# Design review: a minibinder against a bacterial cold-shock domain protein

The target was a bacterial protein containing a cold-shock domain, and the sequence used may be only part of the full protein.

Target sequence: MNKQALINEDTVSRTELIEGQVKWYKPEKGYGFLIPDDHSEDIFMHFSVLDAAGCKLVEAGDRIVCEVGTGKKGRQVFRIIEIKFAAGKSKDFSTKISQSLTSYPESLEELEGNIKWFNPMKGFGFVTSHQRGEDIFLPADVLRGAGYASLEPGTRVLVKVSRSERGPEVRMLKVIR

Starting binder, 63 residues in three helices: SSRSLRLVKQAIRRRVRRYKRRGMPFEEMRREVYFLLARLMRVYPDLTSEDLEEVADVIDEAR

The predicted pose of the binder on its target:
Amino acid sequence: MNKQALINEDTVSRTELIEGQVKWYKPEKGYGFLIPDDHSEDIFMHFSVLDAAGCKLVEAGDRIVCEVGTGKKGRQVFRIIEIKFAAGKSKDFSTKISQSLTSYPESLEELEGNIKWFNPMKGFGFVTSHQRGEDIFLPADVLRGAGYASLEPGTRVLVKVSRSERGPEVRMLKVIR
Amino acid sequence: SSRSLRLVKQAIRRRVRRYKRRGMPFEEMRREVYFLLARLMRVYPDLTSEDLEEVADVIDEAR
């Protein structure tokens, strides 16, 4: 029983967060490879991790942030955290649809949540959404517009949220009971 | 925390360095990095408030 090695080394050495770009992806084969930004060896990416991220197709040049581990045949993607599609053809079609849906300011989504963390010196924080199970970026300008310099963690809020390819962002905020 | 904090700080530093090399203005870079952090918080729900303070400091180092 080696608690020290299990706690410190196994957790850190088993997975890495890697950013890179798609080298190629063959949908008919169900896999492809990433070129890591750190110039290490190419990383295998199976269709299942794309599917789990809600994406059916990527192309060379698309950028991916992912959790990477060692499999029996080398390094492979275990989970995709972020996909940023390169400008261009059919992959822009998917991005354009996403931007179009989230570019309608009059249709901001209204959500209840709690302040997870806010730092006035840094000028940002996060709201945890009860309904979405996600953390939403909260700029200081929004808090100031609502009349607050800061709010404590756990404070209940009603927020209006915009969504873009980057993610959700709080645009308006009201403290509630 | 040694659990997830090291991995998150490393990922944030790599993204920040890439944006700086491309000449992205600090405020624009900071906003882009906040969205990545929000996603990483879901992957590593064990990050504490103290951990988030450390990550925020890493972002500000790029000023």

The site lay mostly on the target's strands. Binder helix 1 sat near the target's Leu17 and Glu19. Helix 2 ran from the target's Ile81 and Glu82 across an aromatic patch of Phe124, Phe126 and Phe137, while helix 3 covered its Trp117, Asn119 and Lys122.

All structures and shifts in binding described here were predicted by computation, and none was checked by measurement. Each candidate was made from the current lead, initially the starting design, and compared with it. Every change was to the binder.

## Lysine in place of Arg18 and Tyr34

Arg18, on helix 1, formed salt bridges with the target's Glu19 and Asp37 and lay near its Arg63. Tyr34, on helix 2, rested against the target's Phe124 and Phe137. The candidate with lysine at both positions was predicted to bind less avidly than the current lead and was dropped.

It could not be placed reliably on the target. A charged amine may have suited the phenylalanines poorly, but the two changes could not be separated.

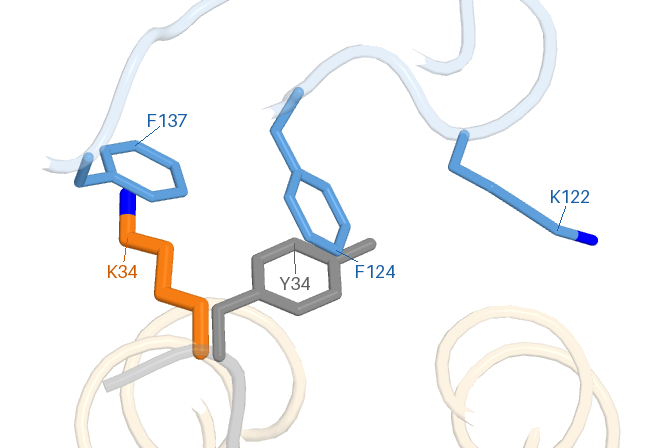
Lysine in place of Tyr34 near the target's Lys122, Phe124 and Phe137, with the old side chain gray, the new one orange and target residues blue. In every panel, a dashed line is a polar contact in that particular model; a bond that most other predictions lack is treated as absent in the text.

## Tryptophan in place of Glu53

Glu53, on helix 3, hydrogen-bonded to the target's Trp117 and Asn119 and lay against Trp117. For predicted binding, tryptophan here was very harmful, and the starting design remained the lead.

No dependable complex emerged. A bulky indole probably could not reproduce the hydrogen bonds of a compact polar group.

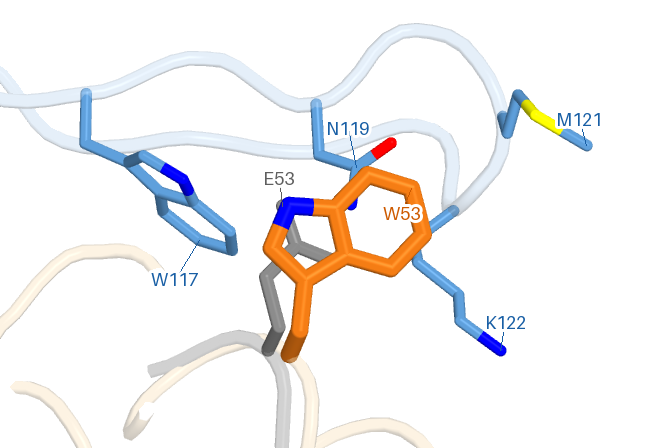
Tryptophan in place of Glu53, with the target's Trp117, Asn119, Met121 and Lys122.

## Tryptophan in place of Tyr34

This candidate enlarged the ring that met the target's Phe124 and Phe137. Its modelled affinity was lower than that of the current lead, so it was set aside.

Its position on the target was uncertain. Tryptophan kept the aromatic character, which suggested that size or shape also mattered here.

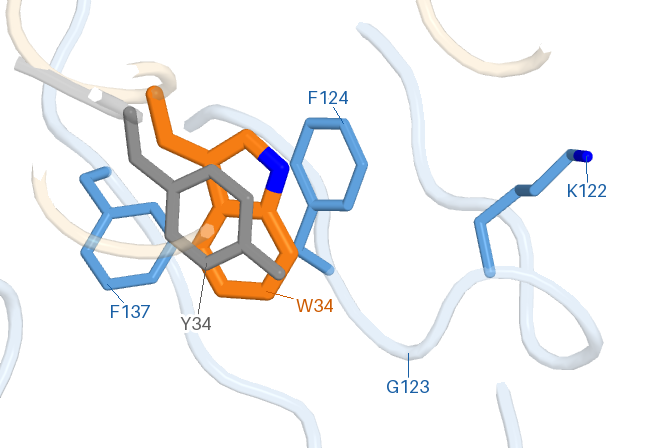
Tryptophan in place of Tyr34, with the target's Lys122, Gly123, Phe124 and Phe137.

## Aspartate in place of Arg30, phenylalanine in place of Arg42

On helix 2, Arg30 hydrogen-bonded to the backbone of the target's Lys122, and Arg42 leaned on the target's Glu134. With aspartate at 30 and phenylalanine at 42, predicted affinity fell sharply, and neither was kept.

The binding arrangement was unresolved. Aspartate could not donate arginine's hydrogen bond, and phenylalanine removed a positive charge from an acidic neighborhood. Either could have been responsible.

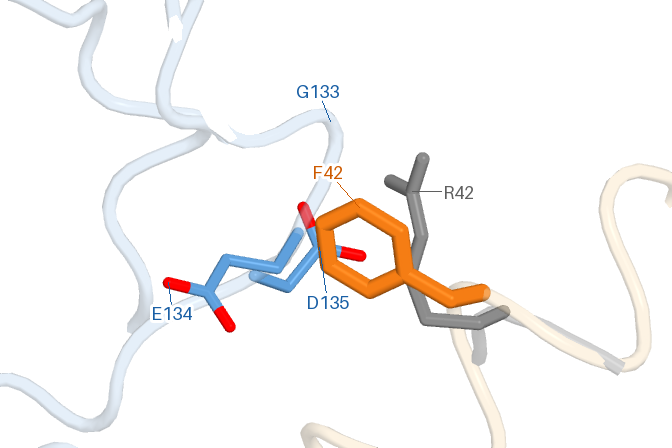
Phenylalanine in place of Arg42, with the variant laid onto the earlier design's pose beside the target's Gly133, Glu134 and Asp135.

## Asparagine in place of Ser49

Ser49, at the start of helix 3, only grazed the target's Trp117. With asparagine there, computed affinity improved greatly, and this candidate became the current lead.

Asn49 packed against Trp117 and hydrogen-bonded to both the backbone and the side chain of the target's Lys116. The longer amide apparently reached partners that serine could not. That seemed to outweigh the loss of packing between binder Arg39 and target Ile81, and between binder Leu40 and target Leu17.

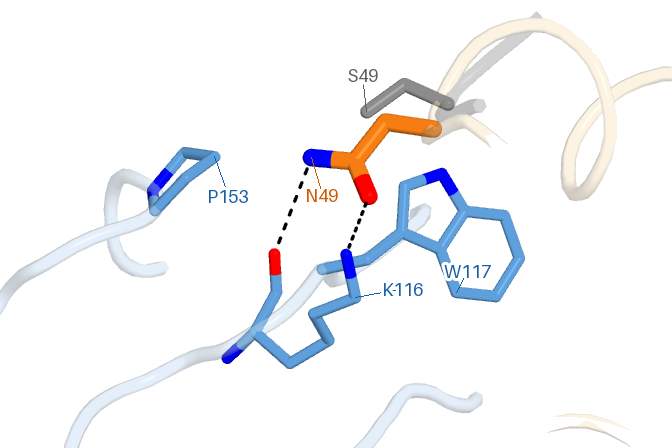
Asparagine in place of Ser49, with the target's Lys116, Trp117 and Pro153.

## Histidine in place of Arg18

In the current lead, Arg18 paired with the target's Glu19, close to the like charge of its Arg63. The binder bearing histidine was predicted to engage the target far less tightly and was not carried forward.

His18 made no lasting target contact, and binder Asn49 lost its bond to the target's Lys116 side chain. Shorter and mostly uncharged, histidine probably could not sustain the salt bridge.

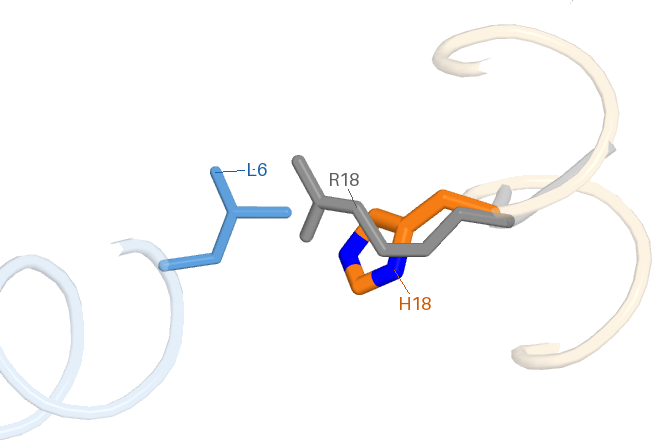
Histidine in place of Arg18, with the old binder laid onto the new pose and the target's Leu6 drawn.

## Leucine in place of Arg39, glutamate in place of Asn49

Arg39, on helix 2, packed and formed a salt bridge with the target's Glu82 and hydrogen-bonded to the backbone of its Arg166. Asn49 held the target's Lys116 and Trp117. The candidate with leucine at 39 and glutamate at 49 was expected to bind much less avidly than the current lead and was discarded.

No trustworthy pose was found. Leucine could make neither polar interaction of arginine, and glutamate lacked the amide's hydrogen-bond donor, so either change may have contributed.

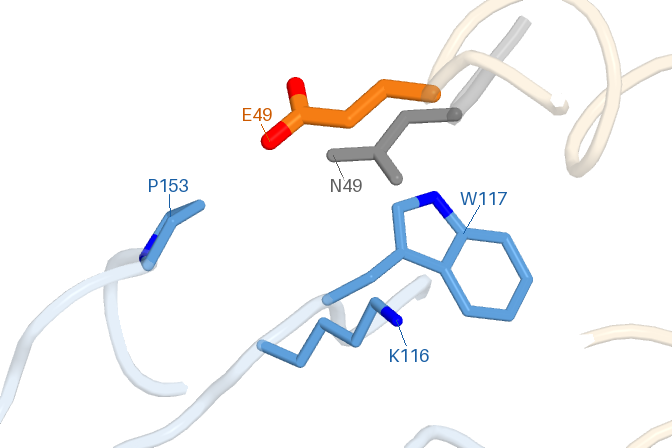
Glutamate in place of Asn49, with the target's Lys116, Trp117 and Pro153.

## Leucine in place of Ala11

Ala11, on helix 1, sat against the target's Leu17. For modelled binding, leucine was strongly detrimental, and alanine stayed.

Leu11 touched the target's Leu17, Glu19 and Val65. Binder Tyr19 and Glu32 gained polar contacts with target Lys84, and Arg18 packed on target Arg63, while Asn49 lost its bond to the Lys116 side chain. These contacts did not readily explain the decline, though the extra bulk may have shifted how the binder sat.

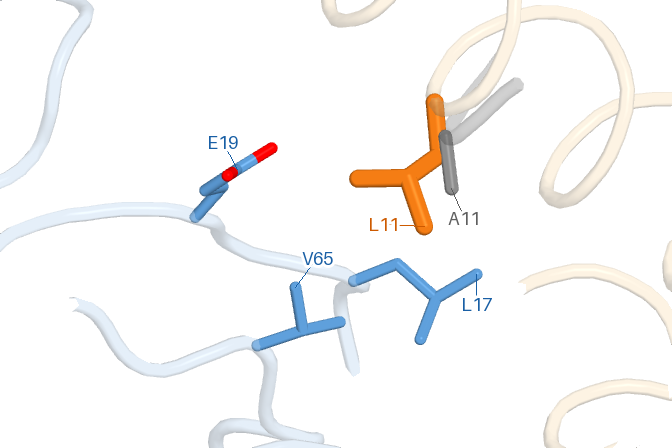
Leucine in place of Ala11, with the target's Leu17, Glu19 and Val65.

## Glutamate in place of Arg31

Arg31, on helix 2, lay on the target's Phe137 and paired with its Glu169, close to the positive Arg166 and Arg171. The glutamate variant's predicted affinity was lower than that of the current lead, so arginine was retained.

Glu31 formed a salt bridge with the target's Arg166 but gave up both Phe137 and Glu169. Relieving the repulsion apparently did not repay those losses.

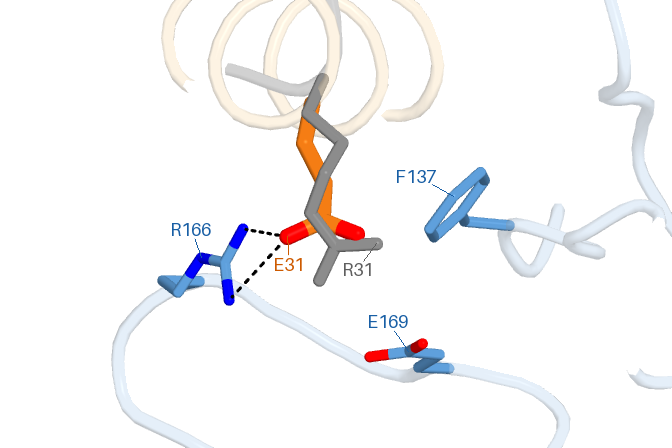
Glutamate in place of Arg31, with the target's Phe137, Arg166 and Glu169.

## Arginine in place of Ala56

Ala56, on helix 3, nestled among the target's Trp117, Lys122 and Phe124. With arginine, computed affinity dropped steeply, and the lead was unchanged.

The model gave no reliable placement. A long, charged side chain probably did not fit the largely aromatic space that a methyl group had occupied.

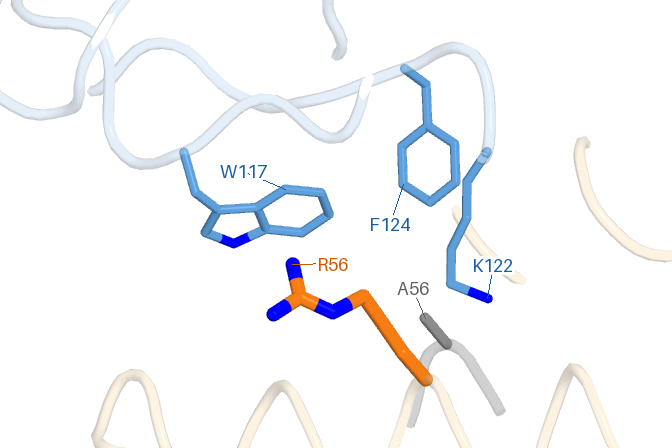
Arginine in place of Ala56, with the target's Trp117, Lys122 and Phe124.

## Aspartate in place of Asn49, tryptophan in place of Leu52

Asn49 and Leu52, both on helix 3, packed against the target's Trp117, and Asn49 also bonded to its Lys116. With aspartate at 49 and tryptophan at 52, predicted affinity was greatly diminished, and both were left behind.

The complex was poorly defined. Aspartate removed a hydrogen-bond donor and tryptophan may have crowded Trp117, but neither was tried alone.

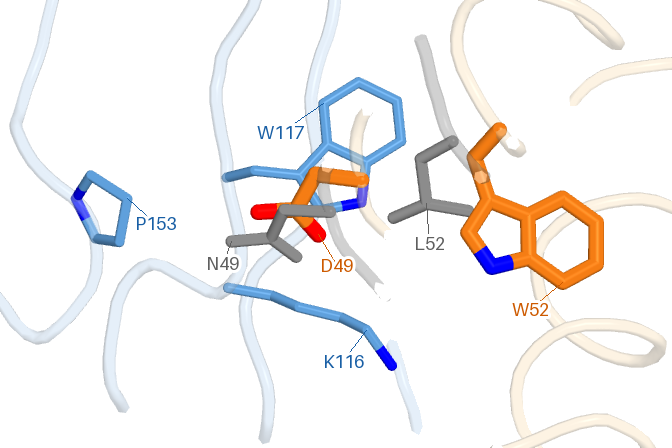
Aspartate in place of Asn49 and tryptophan in place of Leu52, with the target's Lys116, Trp117 and Pro153.

## Tyrosine in place of Arg30

Arg30 supplied a hydrogen bond to the backbone of the target's Lys122. The binder bearing tyrosine was modelled as engaging the target much less tightly than the current lead and went no further.

Tyr30 merely brushed the target's Phe137, and contacts elsewhere shifted as they had with leucine at 11. The lost backbone bond was a likely cause, consistent with the earlier candidate carrying aspartate here.

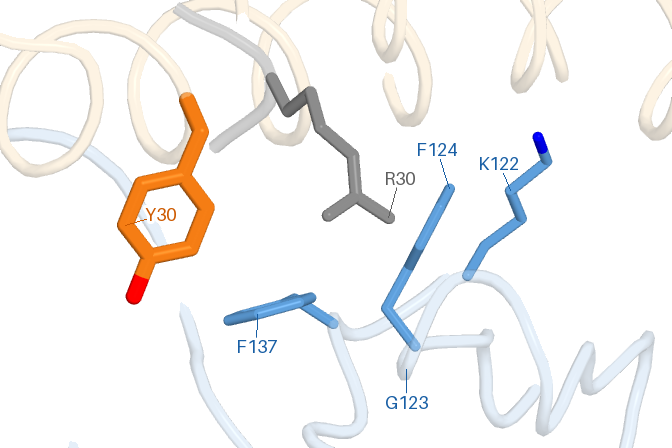
Tyrosine in place of Arg30, with the target's Lys122, Gly123, Phe124 and Phe137.

## Lysine in place of Arg39, serine in place of Asn49

Arg39 linked the target's Glu82 and Arg166 backbone, while Asn49 engaged its Lys116 and Trp117. The candidate with lysine at 39 and the original serine at 49 was predicted to bind far less avidly than the current lead and was not adopted.

Lys39 kept the Glu82 contacts but lost the backbone bond, and Ser49 again hardly reached Trp117. Gains elsewhere, including binder Leu40 on target Leu17, did not compensate. Undoing the earlier improvement at 49 could explain the result, leaving the effect of lysine unclear.

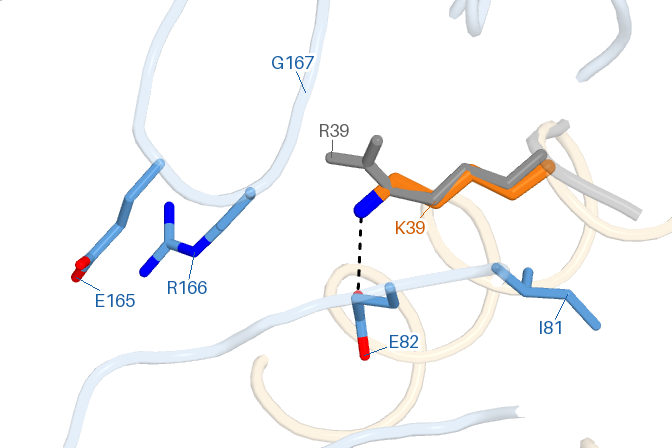
Lysine in place of Arg39, with the target's Ile81, Glu82, Glu165, Arg166 and Gly167.

## Aspartate in place of Tyr34

Tyr34 still covered the target's Phe124 and Phe137. For expected binding, aspartate was severely harmful, and the current lead stood.

No convincing pose resulted. A short carboxylate would offer little nonpolar surface and be costly to bury against aromatic rings.

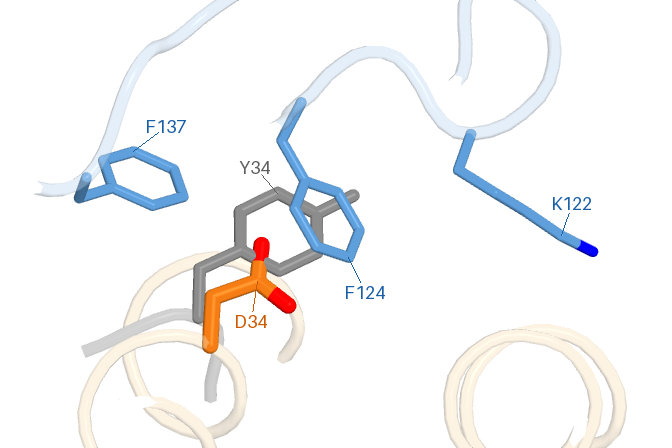
Aspartate in place of Tyr34, with the target's Lys122, Phe124 and Phe137.

## Glutamate in place of Tyr19, aspartate in place of Ala56

Binder Tyr19, on helix 1, had no persistent target contact in the current lead, whereas Ala56 met the target's Trp117, Lys122 and Phe124. With glutamate at 19 and aspartate at 56, modelled affinity was far lower, and the pair was dropped.

The binder's placement was again doubtful. Together with the arginine result, this suggested that position 56 tolerated neither added bulk nor charge, although the change at 19 may have contributed.

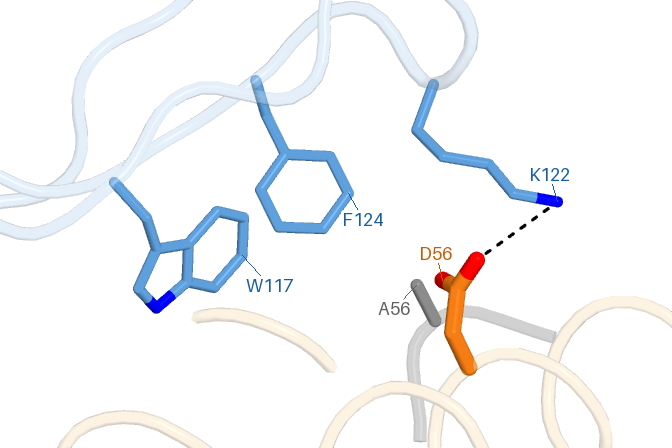
Aspartate in place of Ala56, with the target's Trp117, Lys122 and Phe124.

## Isoleucine in place of Tyr34, asparagine in place of Glu53

Tyr34 lay on the target's Phe124 and Phe137, and Glu53 bonded to its Trp117 and Asn119. With isoleucine at 34 and asparagine at 53, predicted affinity rose markedly, and this candidate became the current lead.

Ile34 kept both phenylalanines and also reached the target's Phe126, while Asn53 preserved the glutamate's contacts without its charge. Binder Glu32, Arg39 and Leu40 regained the target's Lys84, Ile81 and Leu17, respectively. Asn49 lost its bond to the target's Lys116 side chain, and binder Asp60 stopped packing on Lys122 but kept that salt bridge. A compact, branched hydrophobe may have fitted the aromatic patch better, but neither change could be credited alone.

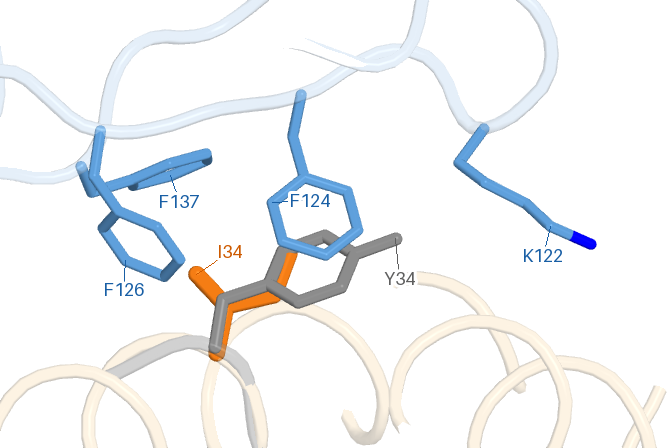
Isoleucine in place of Tyr34, with the target's Lys122, Phe124, Phe126 and Phe137.

## The resulting design

The best design carried Ile34, Asn49 and Asn53. It was predicted to bind far better than the start, with a confidently modelled interface.

Final sequence: SSRSLRLVKQAIRRRVRRYKRRGMPFEEMRREVIFLLARLMRVYPDLTNEDLNEVADVIDEAR

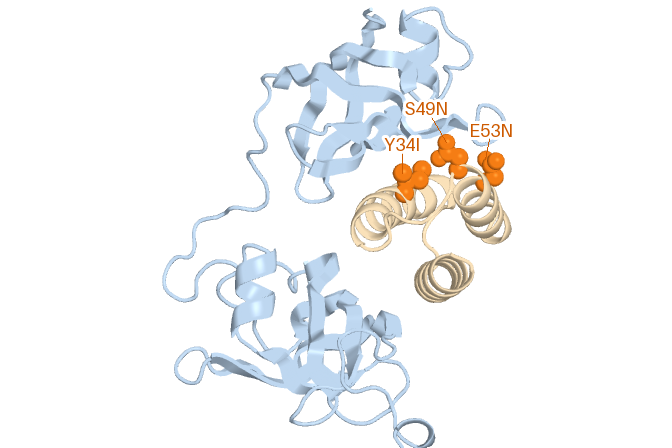
The whole final complex, with the target pale blue, the binder pale orange and side chains that differ from the start shown as orange spheres.

## What the predictions favored for this target

The predictions favored nonpolar cover for the target's Phe124, Phe126 and Phe137, supplied by binder Ile34, Phe35, Leu37, Ala38 and Met41. Of these, only position 34 was varied, and candidates with tryptophan or a charge there fared worse.

Around the target's Trp117, they favored modest side chains: asparagine at 49 to reach the Lys116 backbone, leucine at 52, a compact hydrogen-bonding group at 53 and alanine at 56. Asn49 was the only gain traced to a single change. Alanine was also preferred at 11, against the target's Leu17.

Arginine was favored at 18 for the target's Glu19, at 30 for the Lys122 backbone and at 31 for Glu169. It also appeared useful at 39 and 42, though those were changed only in pairs. The predictions argued against enlarging the small interface residues at 11 and 56, putting charge on the aromatic patch, or giving up an arginine's established contacts just to remove a nearby like charge.